The target was an ASCH domain-containing protein from Actinomycetes, and the binder a small helical minibinder of 87 residues.

Target sequence: MTFDSQKPPQSAVRVMHLRRPYLDLVASGAKTVEVRVTYPNRRDLAPGQLIRFQAEGAHVLTRVTRVSRYASFEEMLDHEDVAAISGVPESREELLTAIRSIYDETKESLGVITLEVHVVTSES
Starting binder sequence: QVITADDVVRQFRSIRTVQDADDFIDVLNQFARQSPRSAARLAREFRRRTSRRRLRELRRLLRRIARNNPADSALGRFARALLRYLQ

A model of the two together, with the target as the first chain:
């Protein structure tokens, strides 16, 4: 029983809610990059962090492999693959429109954070 | 780093979309894990800074959180405690 030393912030599992269609895309590996805005609780996210994405009736455990930060969604899309974010066929403009329907200008101004993740099999 | 009650209240007041609500659930979870005995203090801050109408919205959201999280989880316990103090 060694995981108690892993309760410190870096090794603790962080839960992030993700709507079921997107959670399914993460679980399948089609979506490898999640986009959020930089609230205070996200300033300490770093590679190695375990994230359990959660929806009603489902979850998937992942590990962060990269954290990137941008000033805007447009800047983010200059550096990120649309396919990695969307997990489905989608143009840059379609994705930008969708993201901006989720996060308004006030939220975008907080800063943009991307998390590259890979699924970790939770072996019990 | 340290999530304050002010951070939680500010983020609640900024909710406009479903994603904002999901992001709020995540910060509430972090606060609950960091400060599991602070539900009364957080409730007082909400009452001080939040209209009656928005408090009804907050209670509705907390009931959803409680339904979706086991009573023995940090978030489930905290949501239930916060509801009790907001009654």
């Amino acid at each position: 029983m060694t995981f108690d030393s892993q309760k410190p912030p870096q090794s603790a599992v962080r839960v992030m809610h993700l709507r079921r269609p997107y959670l399914d895309l993460v679980a399948s590996g089609a979506k490898t990059v999640e986009v959020r805005v930089t609230y205070p609780n996200r300033r300490d996210l770093a590679p190695g962090q375990l994230i359990r994405f959660q929806a009603e009736g489902a979850h998937v455990l992942t590990r962060v492999t990269r954290v990137s930060r941008y000033a805007s969604f447009e800047e983010m899309l200059d550096h990120e693959d649309v396919a990695a974010i969307s997990g489905v066929p989608e143009s840059r403009e379609e994705l930008l429109t969708a993201i901006r329907s989720i996060y308004d200008e006030t939220k975008e101004s907080l800063g943009v954070i991307t998390l590259e993740v890979h699924v970790v099999t939770s072996e019990s | 780093q340290v999530i304050t009650a002010d951070d939680v209240v500010r983020q609640f007041r900024s909710i406009r979309t479903v994603q904002d609500a999901d992001d709020f659930i995540d910060v509430l979870n972090q606060f609950a894990r960091q400060s599991p005995r602070s539900a009364a203090r957080l409730a007082r801050e909400f009452r001080r800074r939040t209209s009656r109408r928005r408090l009804r919205e907050l209670r509705r959201l907390l009931r959803r959180i409680a339904r979706n999280n086991p009573a023995d989880s940090a978030l489930g316990r905290f949501a239930r405690a916060l509801l009790r103090y907001l009654q």

Every structure and outcome here is computed, not measured: each effect on binding is a prediction, drawn from how a structure prediction model scored the interface.

In the starting model, the binder's second helix carried most of the contact. Its Asp23 and Asp26 formed salt bridges with the target's Arg36, Asp23 also paired with Arg42, and Asp20 paired with Lys107. Asp22 and Ile25 lay against the target's His17, while Val27 and Gln30 met Asn41. Helix 1 placed Asp7 on Pro40 and Gln11 on Tyr39. In the loop between these helices, Arg16 paired with Asp104 and Thr17 bonded to the backbone of Ile102.

## Variant 1: positions 3, 16 and 19

The mutations were Ile3 to Lys, Arg16 to Lys and Gln19 to Gly. Ile3, in the N-terminal loop, touched the target's Asn41; Arg16, in the next loop, paired with Asp104; Gln19, opening helix 2, lay on Ile102 and Tyr103. Against the target, the triple mutant was predicted to perform far worse than the current lead, the starting design. The model settled on no reliable placement, so no new contacts could be read. Glycine has no side chain to replace glutamine's contacts, which may have contributed.

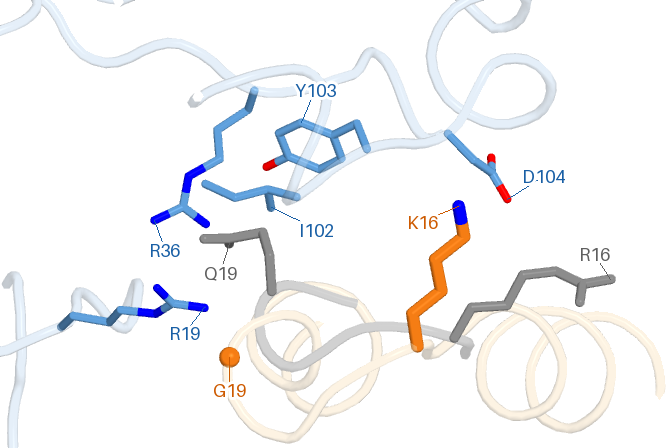
Gln19 to Gly and Arg16 to Lys, with the old side chains gray, the new ones orange and the target's Arg19, Arg36, Ile102, Tyr103 and Asp104 blue. Dashes in these pictures mark polar contacts in a single prediction; some don't hold up in repeat predictions, and the text doesn't count them.

## Variant 2: positions 7, 25 and 38

Asp7 to Gln changed a helix 1 residue resting on the target's Pro40. Ile25 to Lys changed a helix 2 residue against His17, and Ser38 to Ala a loop residue with no lasting target contact. It was this trio that was evaluated, and the resulting binder was predicted to be a far looser one than the current lead. Its docking was too uncertain to interpret. A likely contributor was Lys25, which put a charge where a greasy side chain had been.

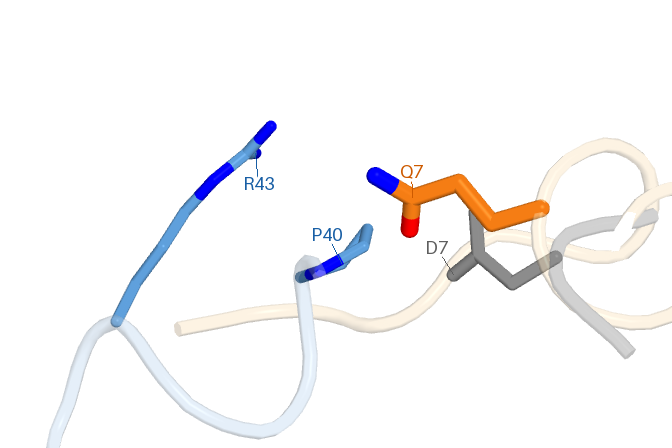
Asp7 to Gln, laid onto the earlier design's pose, near the target's Pro40 and Arg43.

## Variant 3: positions 25, 26 and 27

Three neighbors in helix 2 changed: Ile25 to His, Asp26 to Ile and Val27 to Ser. Ile25 touched the target's His17 and Val27 its Asn41. Asp26 did more, with a salt bridge to Arg36, hydrogen bonds to His17 and its backbone, and contact with Met16. Against the current lead, these mutations were predicted to leave a far poorer binder. No dependable pose emerged. Isoleucine cannot replace the charge of Asp26, a plausible part of the loss.

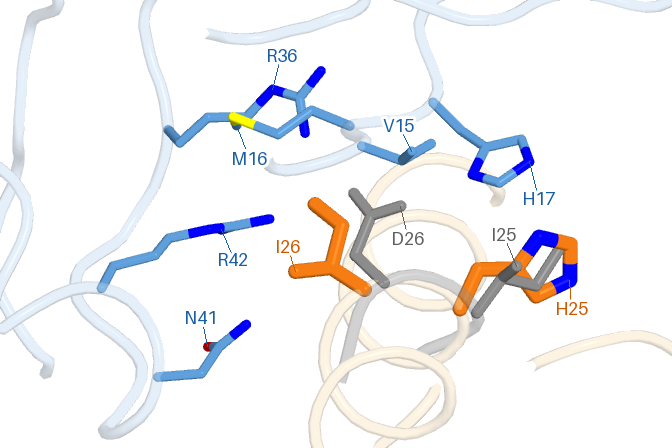
Asp26 to Ile and Ile25 to His, laid onto the earlier design's pose, with the target's Val15, Met16, His17, Arg36, Asn41 and Arg42.

## Variant 4: positions 3, 11 and 16

Here Ile3 became Phe, Gln11 became Trp and Arg16 became Lys. The first two had touched the target's Asn41 and Tyr39, from the N-terminal loop and helix 1; Arg16 had paired with Asp104 from the loop that follows. Against the target, the Phe3, Trp11 and Lys16 form was predicted to perform far worse than the current lead. The model could not place it with confidence. The added bulk of Phe3 and Trp11 may have fitted poorly, but the three effects cannot be separated.

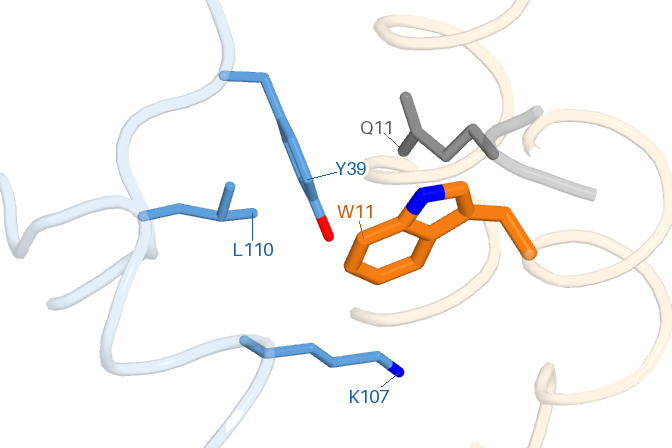
Gln11 to Trp, beside the target's Tyr39, Lys107 and Leu110.

## Variant 5: positions 20, 22 and 27

All three mutations fell in helix 2: Asp20 to Gln, Asp22 to Gln and Val27 to Tyr. Asp20 held a salt bridge with the target's Lys107, Asp22 lay on His17, and Val27 met Asn41. It was this combination that was tested, and the binder was predicted to be far looser than the current lead. Its placement stayed unresolved. Neutral glutamine at position 20 could not keep the ionic pairing with Lys107, one possible cause.

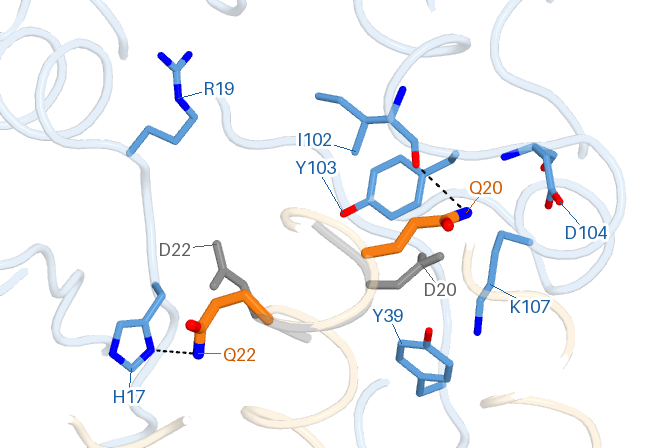
Asp20 to Gln and Asp22 to Gln, with the target's His17, Arg19, Tyr39, Ile102, Tyr103, Asp104 and Lys107.

## Variant 6: positions 29 and 33

Farther along helix 2, Asn29 to Tyr and Arg33 to Lys were paired. Asn29 only grazed the target's Val15, and Arg33 was similarly marginal at Val13. Against the current lead, the pair was predicted to leave a poorer binder. Tyr29 made fuller contact with Val15, while Lys33 stayed at the edge of Val13. The contacts therefore do not explain the decline.

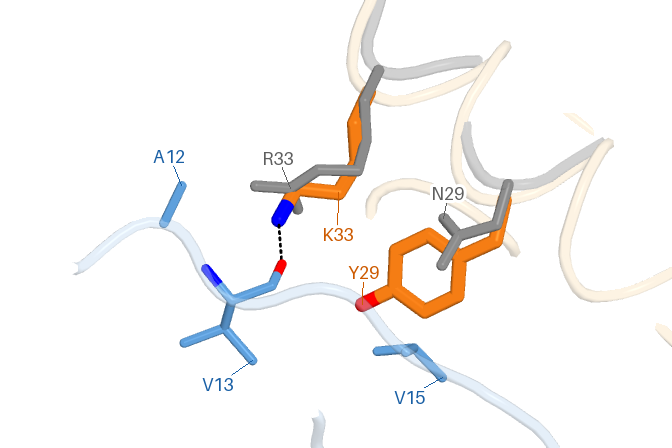
Arg33 to Lys and Asn29 to Tyr, near the target's Ala12, Val13 and Val15.

## Variant 7: positions 1, 18 and 29

Gln1 to Ser altered the N-terminal loop, where the old residue sat loosely near the target's Pro40 and Asp44. Val18 to Glu and Asn29 to His altered helix 2, where the old residues had slight contact with Arg19 and Val15. Against the target, the Ser1, Glu18 and His29 form was predicted to perform better than the current lead, and all three mutations were carried forward. Ser1 lay on Asp44 and bonded to it through its own backbone, His29 covered Val15, and the unchanged Arg33 gained a hydrogen bond to Val13's backbone. The larger ring at position 29 may have helped, though no mutation was isolated.

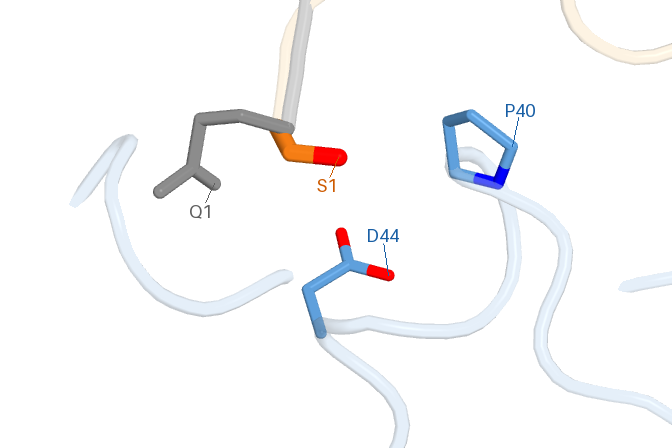
Gln1 to Ser, with the target's Pro40 and Asp44.

## Variant 8: positions 11, 26 and 30

The mutations were Gln11 to Met in helix 1, with Asp26 to Phe and Gln30 to Asn in helix 2. Gln11 lay on the target's Tyr39, Gln30 bonded to Asn41, and Asp26 joined Arg36 to the backbone of His17. It was this set that was evaluated, and the binder was predicted to be far looser than the current lead. No trustworthy interface formed. Phenylalanine lacks the charge to pair with Arg36, which probably counted against it.

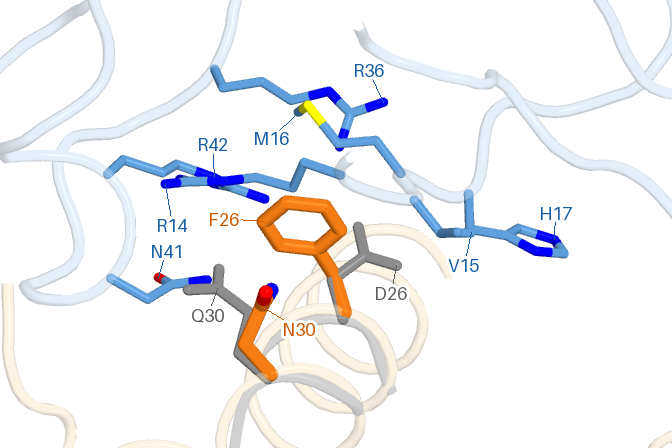
Asp26 to Phe and Gln30 to Asn, laid onto the earlier design's pose, with the target's Arg14, Val15, Met16, His17, Arg36, Asn41 and Arg42.

## Variant 9: positions 22 and 23

Asp22 to Arg and Asp23 to Tyr replaced two adjacent acids in helix 2. Asp22 touched the target's His17; Asp23 had salt bridges to Arg36 and Arg42, a hydrogen bond to Tyr103 and contact with Tyr39. Against the current lead, the pair was predicted to leave a far poorer binder. The pose shifted. Arg22 found no lasting partner, and Tyr23 kept only Tyr39. Losing the negative charge opposite two arginines is a likely reason.

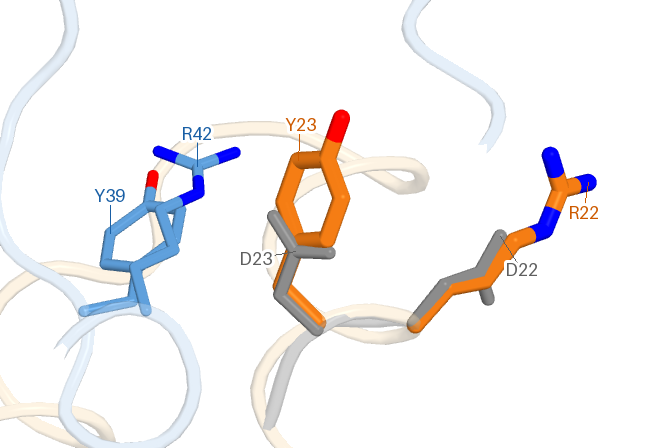
Asp23 to Tyr and Asp22 to Arg, with the old binder laid onto the new pose, near the target's Tyr39 and Arg42.

## Variant 10: positions 17, 26 and 27

Methionine replaced Thr17, Asp26 and Val27. Thr17, in the loop before helix 2, bonded to the backbone of the target's Ile102. In the helix, Asp26 paired with Arg36 and bonded to His17's backbone, while Val27 met Asn41. Against the target, the triple-methionine form was predicted to perform far worse than the current lead. The modelled pose was unreliable. Methionine is uncharged, so the pairing of Asp26 with Arg36 could not survive, a probable factor.

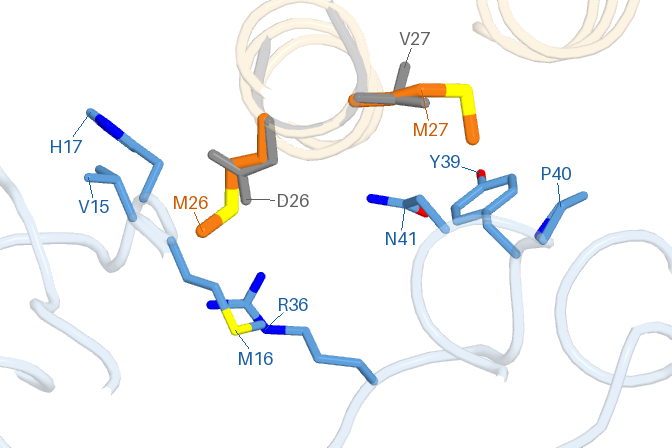
Asp26 to Met and Val27 to Met, laid onto the earlier design's pose, with the target's Val15, Met16, His17, Arg36, Tyr39, Pro40 and Asn41.

## Variant 11: positions 16, 22 and 23

Arg16 to Asn changed the loop residue paired with the target's Asp104. In helix 2, Asp22 to Glu changed a contact with His17, and Asp23 to Leu the residue bridging Arg36 and Arg42. It was this trio that was tested, and the binder was predicted to be far looser than the current lead. Nothing firm could be read from its pose. Asn16 and Leu23 both gave up charges that had faced opposite ones, a likely handicap.

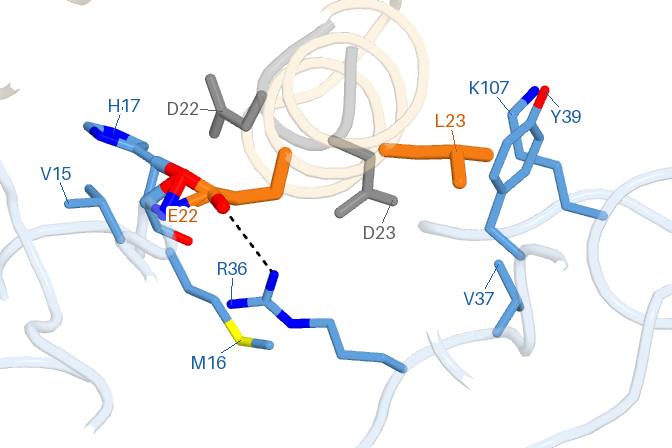
Asp23 to Leu and Asp22 to Glu, with the target's Val15, Met16, His17, Arg36, Val37, Tyr39 and Lys107.

## Variant 12: positions 22, 25 and 27

Three helix 2 residues became Asp22 to Leu, Ile25 to Met and Val27 to Ile. Asp22 lay on the target's His17, Ile25 had no lasting contact in the current lead, and Val27 met Asn41. Against the current lead, the set was predicted to leave a better binder, and all three mutations were carried forward. Leu22 reached His17, Leu18 and Arg19, Met25 touched His17, and Ile27 kept Asn41. More greasy surface around His17 and Leu18 may have helped, though the contributions were not separated.

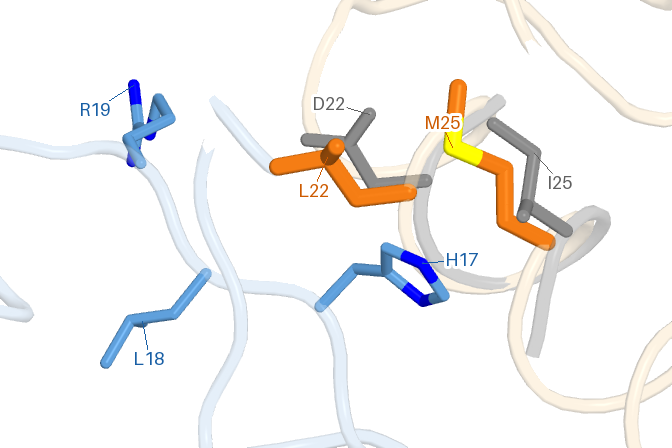
Asp22 to Leu and Ile25 to Met, with the target's His17, Leu18 and Arg19.

## Variant 13: positions 11, 18 and 22

Gln11 to Glu altered the helix 1 residue on the target's Tyr39. In helix 2, Glu18 to Ile altered a contact with Arg19, and Leu22 to Lys one spanning His17, Leu18 and Arg19. Against the target, the Glu11, Ile18 and Lys22 form was predicted to perform far worse than the current lead. The pose moved: Glu11 kept Tyr39, Ile18 lost its contact, and Lys22 retained only Arg19. A positive lysine beside an arginine is a plausible part of the problem.

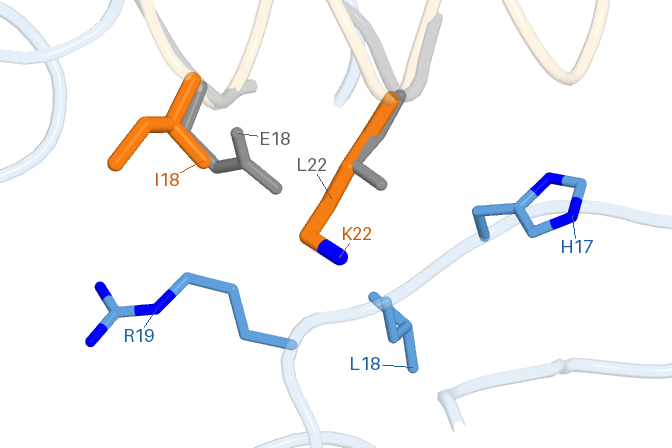
Leu22 to Lys and Glu18 to Ile, with the target's His17, Leu18 and Arg19.

## Variant 14: positions 11, 26 and 33

The mutations were Gln11 to Ser in helix 1, and Asp26 to Glu and Arg33 to Ile in helix 2. Gln11 touched the target's Tyr39, Asp26 paired with Arg36 and Arg42 and bonded to His17, and Arg33 bonded to Val13's backbone. It was this combination that was evaluated, and the binder was predicted to be far looser than the current lead. Ser11 and Ile33 lost their contacts. Glu26 kept Arg42 and gained Asn41, but lost Arg36 and His17. Glutamate has the same charge but a longer side chain, which may have suited this spot less well.

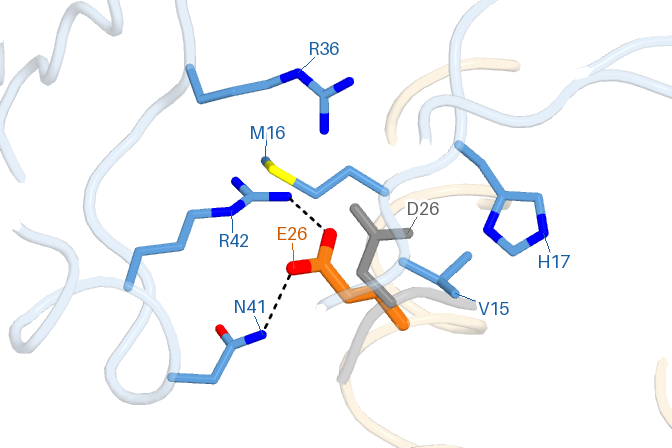
Asp26 to Glu, with the target's Val15, Met16, His17, Arg36, Asn41 and Arg42.

## Variant 15: positions 7, 33 and 68

Asp7 to Ala removed a helix 1 contact with the target's Pro40. Arg33 to Lys changed the helix 2 residue bonded to Val13's backbone, and Asn68 to Ile a helix 4 residue bonded to Glu56. Against the current lead, the trio was predicted to leave the binder about unchanged, so the lead stayed. Ala7 touched nothing lasting, Lys33 kept its bond, and Ile68 spread over Gln54, Ala55 and Glu56. New contacts may have offset the lost one.

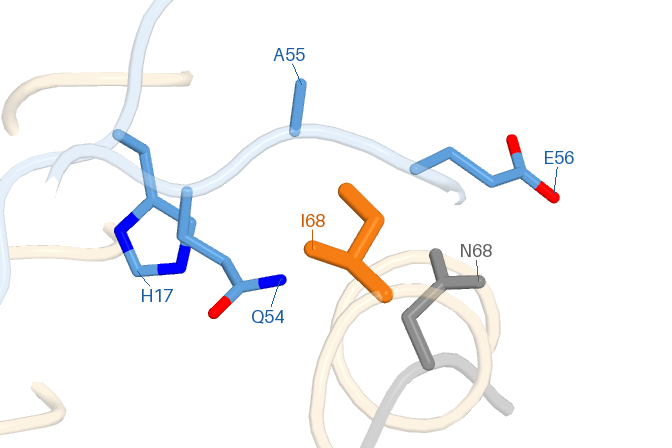
Asn68 to Ile, with the target's His17, Gln54, Ala55 and Glu56.

## Variant 16: positions 3 and 29

Ile3 to Val trimmed the N-terminal loop residue on the target's Pro40 and Asn41, and His29 to Tyr swapped the helix 2 ring on Val15. Against the target, the Val3 and Tyr29 form was predicted to perform about on a par with the current lead, which was kept. Val3 only skimmed Asn41, while Tyr29 still covered Val15. Both versions of position 29 offer an aromatic ring, which may be why the swap was tolerated.

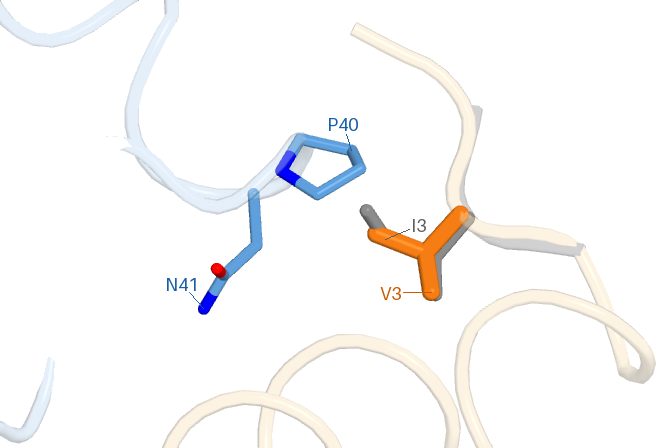
Ile3 to Val, with the target's Pro40 and Asn41.

## Variant 17: positions 11, 23 and 29

Gln11 to Ile changed the helix 1 contact with the target's Tyr39. In helix 2, Asp23 to Lys changed the residue paired with Arg36 and Arg42 and bonded to Tyr103, and His29 to Met the one on Val15. It was this trio that was tested, and the binder was predicted to be far looser than the current lead. The model gave no convincing pose. Lys23 would face two arginines with a like charge, a probable source of trouble.

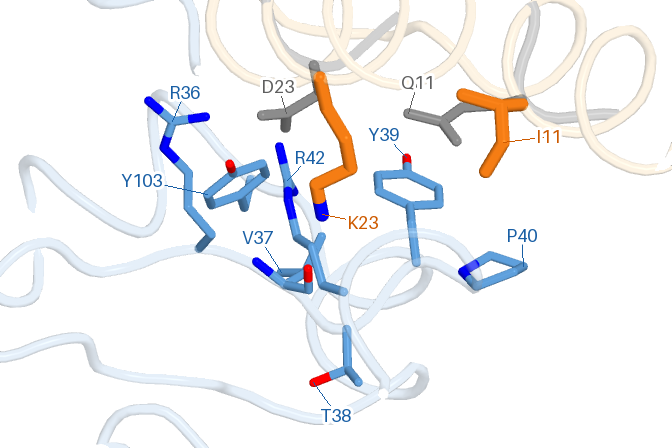
Asp23 to Lys and Gln11 to Ile, laid onto the earlier design's pose, with the target's Arg36, Val37, Thr38, Tyr39, Pro40, Arg42 and Tyr103.

## Variant 18: positions 7, 26 and 30

Asp7 to Ser changed the helix 1 contact with the target's Pro40. In helix 2, Asp26 to Glu changed the partner of Arg36, Arg42 and His17, and Gln30 to Arg a contact with Asn41. Against the current lead, the set was predicted to leave a far poorer binder. Ser7 lost its contact. Glu26 held both arginines and added Arg14, but gave up its bonds to His17. Arg30 paired with Asp44 yet sat close to Arg14, where like charges may have cost more than the new pairing gained.

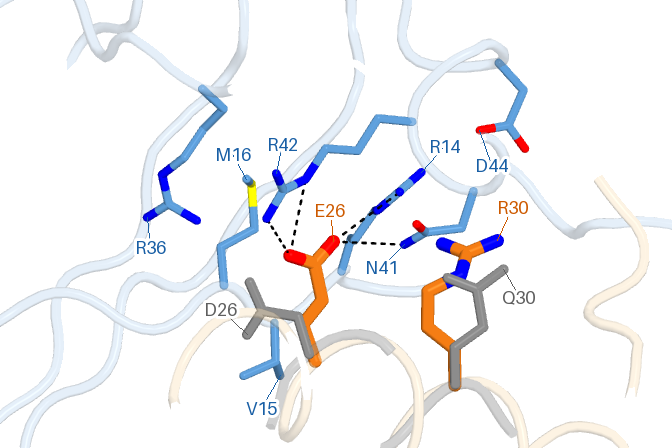
Asp26 to Glu and Gln30 to Arg, with the target's Arg14, Val15, Met16, Arg36, Asn41, Arg42 and Asp44.

## Variant 19: positions 38 and 75

Ser38 to Ala changed a loop residue with no lasting target contact, and Leu75 to Phe a helix 5 residue at the fringe of the target's His17. Against the target, the Ala38 and Phe75 form was predicted to perform better than the current lead, and both mutations were carried forward. Neither position gained much: Ala38 stayed clear of the target and Phe75 still only brushed His17. The unchanged Gln19 added a hydrogen bond to Tyr103. These contacts do not clearly explain the gain.

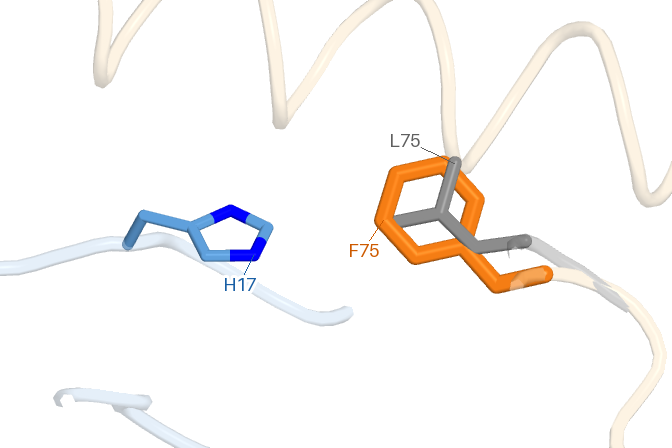
Leu75 to Phe, beside the target's His17.

## Final design and lessons

This last variant was the overall best, predicted to be far better than the starting design, with a confidently modelled interface.

Final binder sequence: SVITADDVVRQFRSIRTEQDALDFMDILHQFARQSPRAAARLAREFRRRTSRRRLRELRRLLRRIARNNPADSAFGRFARALLRYLQ

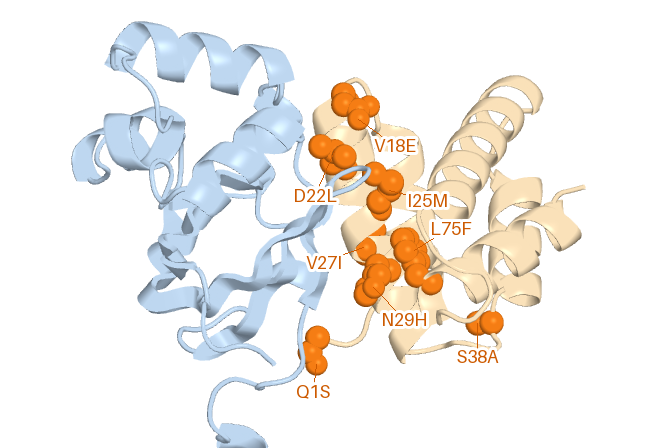
The whole final complex, with the target pale blue, the binder pale orange and the side chains that differ from the start shown as orange spheres.

The predictions favor a binder whose second helix presents acids to the target's basic patch. Asp23 faced Arg36 and Arg42, and Tyr, Leu and Lys there all appeared in far worse variants. Asp26 faced the same arginines and His17; Ile, Phe, Met and even Glu fared no better, so length may matter as well as charge. Asp20, opposite Lys107, failed as Gln. Each of these changes had company, so the evidence is consistent rather than conclusive.

Around His17 and Leu18, the predictions favor greasy side chains: Leu22 and Met25 arrived together in an improved design, whereas Lys22, and Lys or His at position 25, came in far worse ones. Beside Asn41, Ile27 was in that same improvement, while Ser, Tyr and Met were in failures. Over Val15, His29 and Tyr29 looked interchangeable in the later lead, although Tyr had accompanied a decline earlier.

At the edges, Gln11 on Tyr39 and Arg16 opposite Asp104 are best left alone, since every set that altered them was far worse. Positions 3, 7 and 68 accepted Val, Ala and Ile in sets that ranked about level, so they seem more forgiving, though not of every substitution. Above all, the predictions advise against placing new positive charge beside the target's arginines, or giving up the acids that pair with them.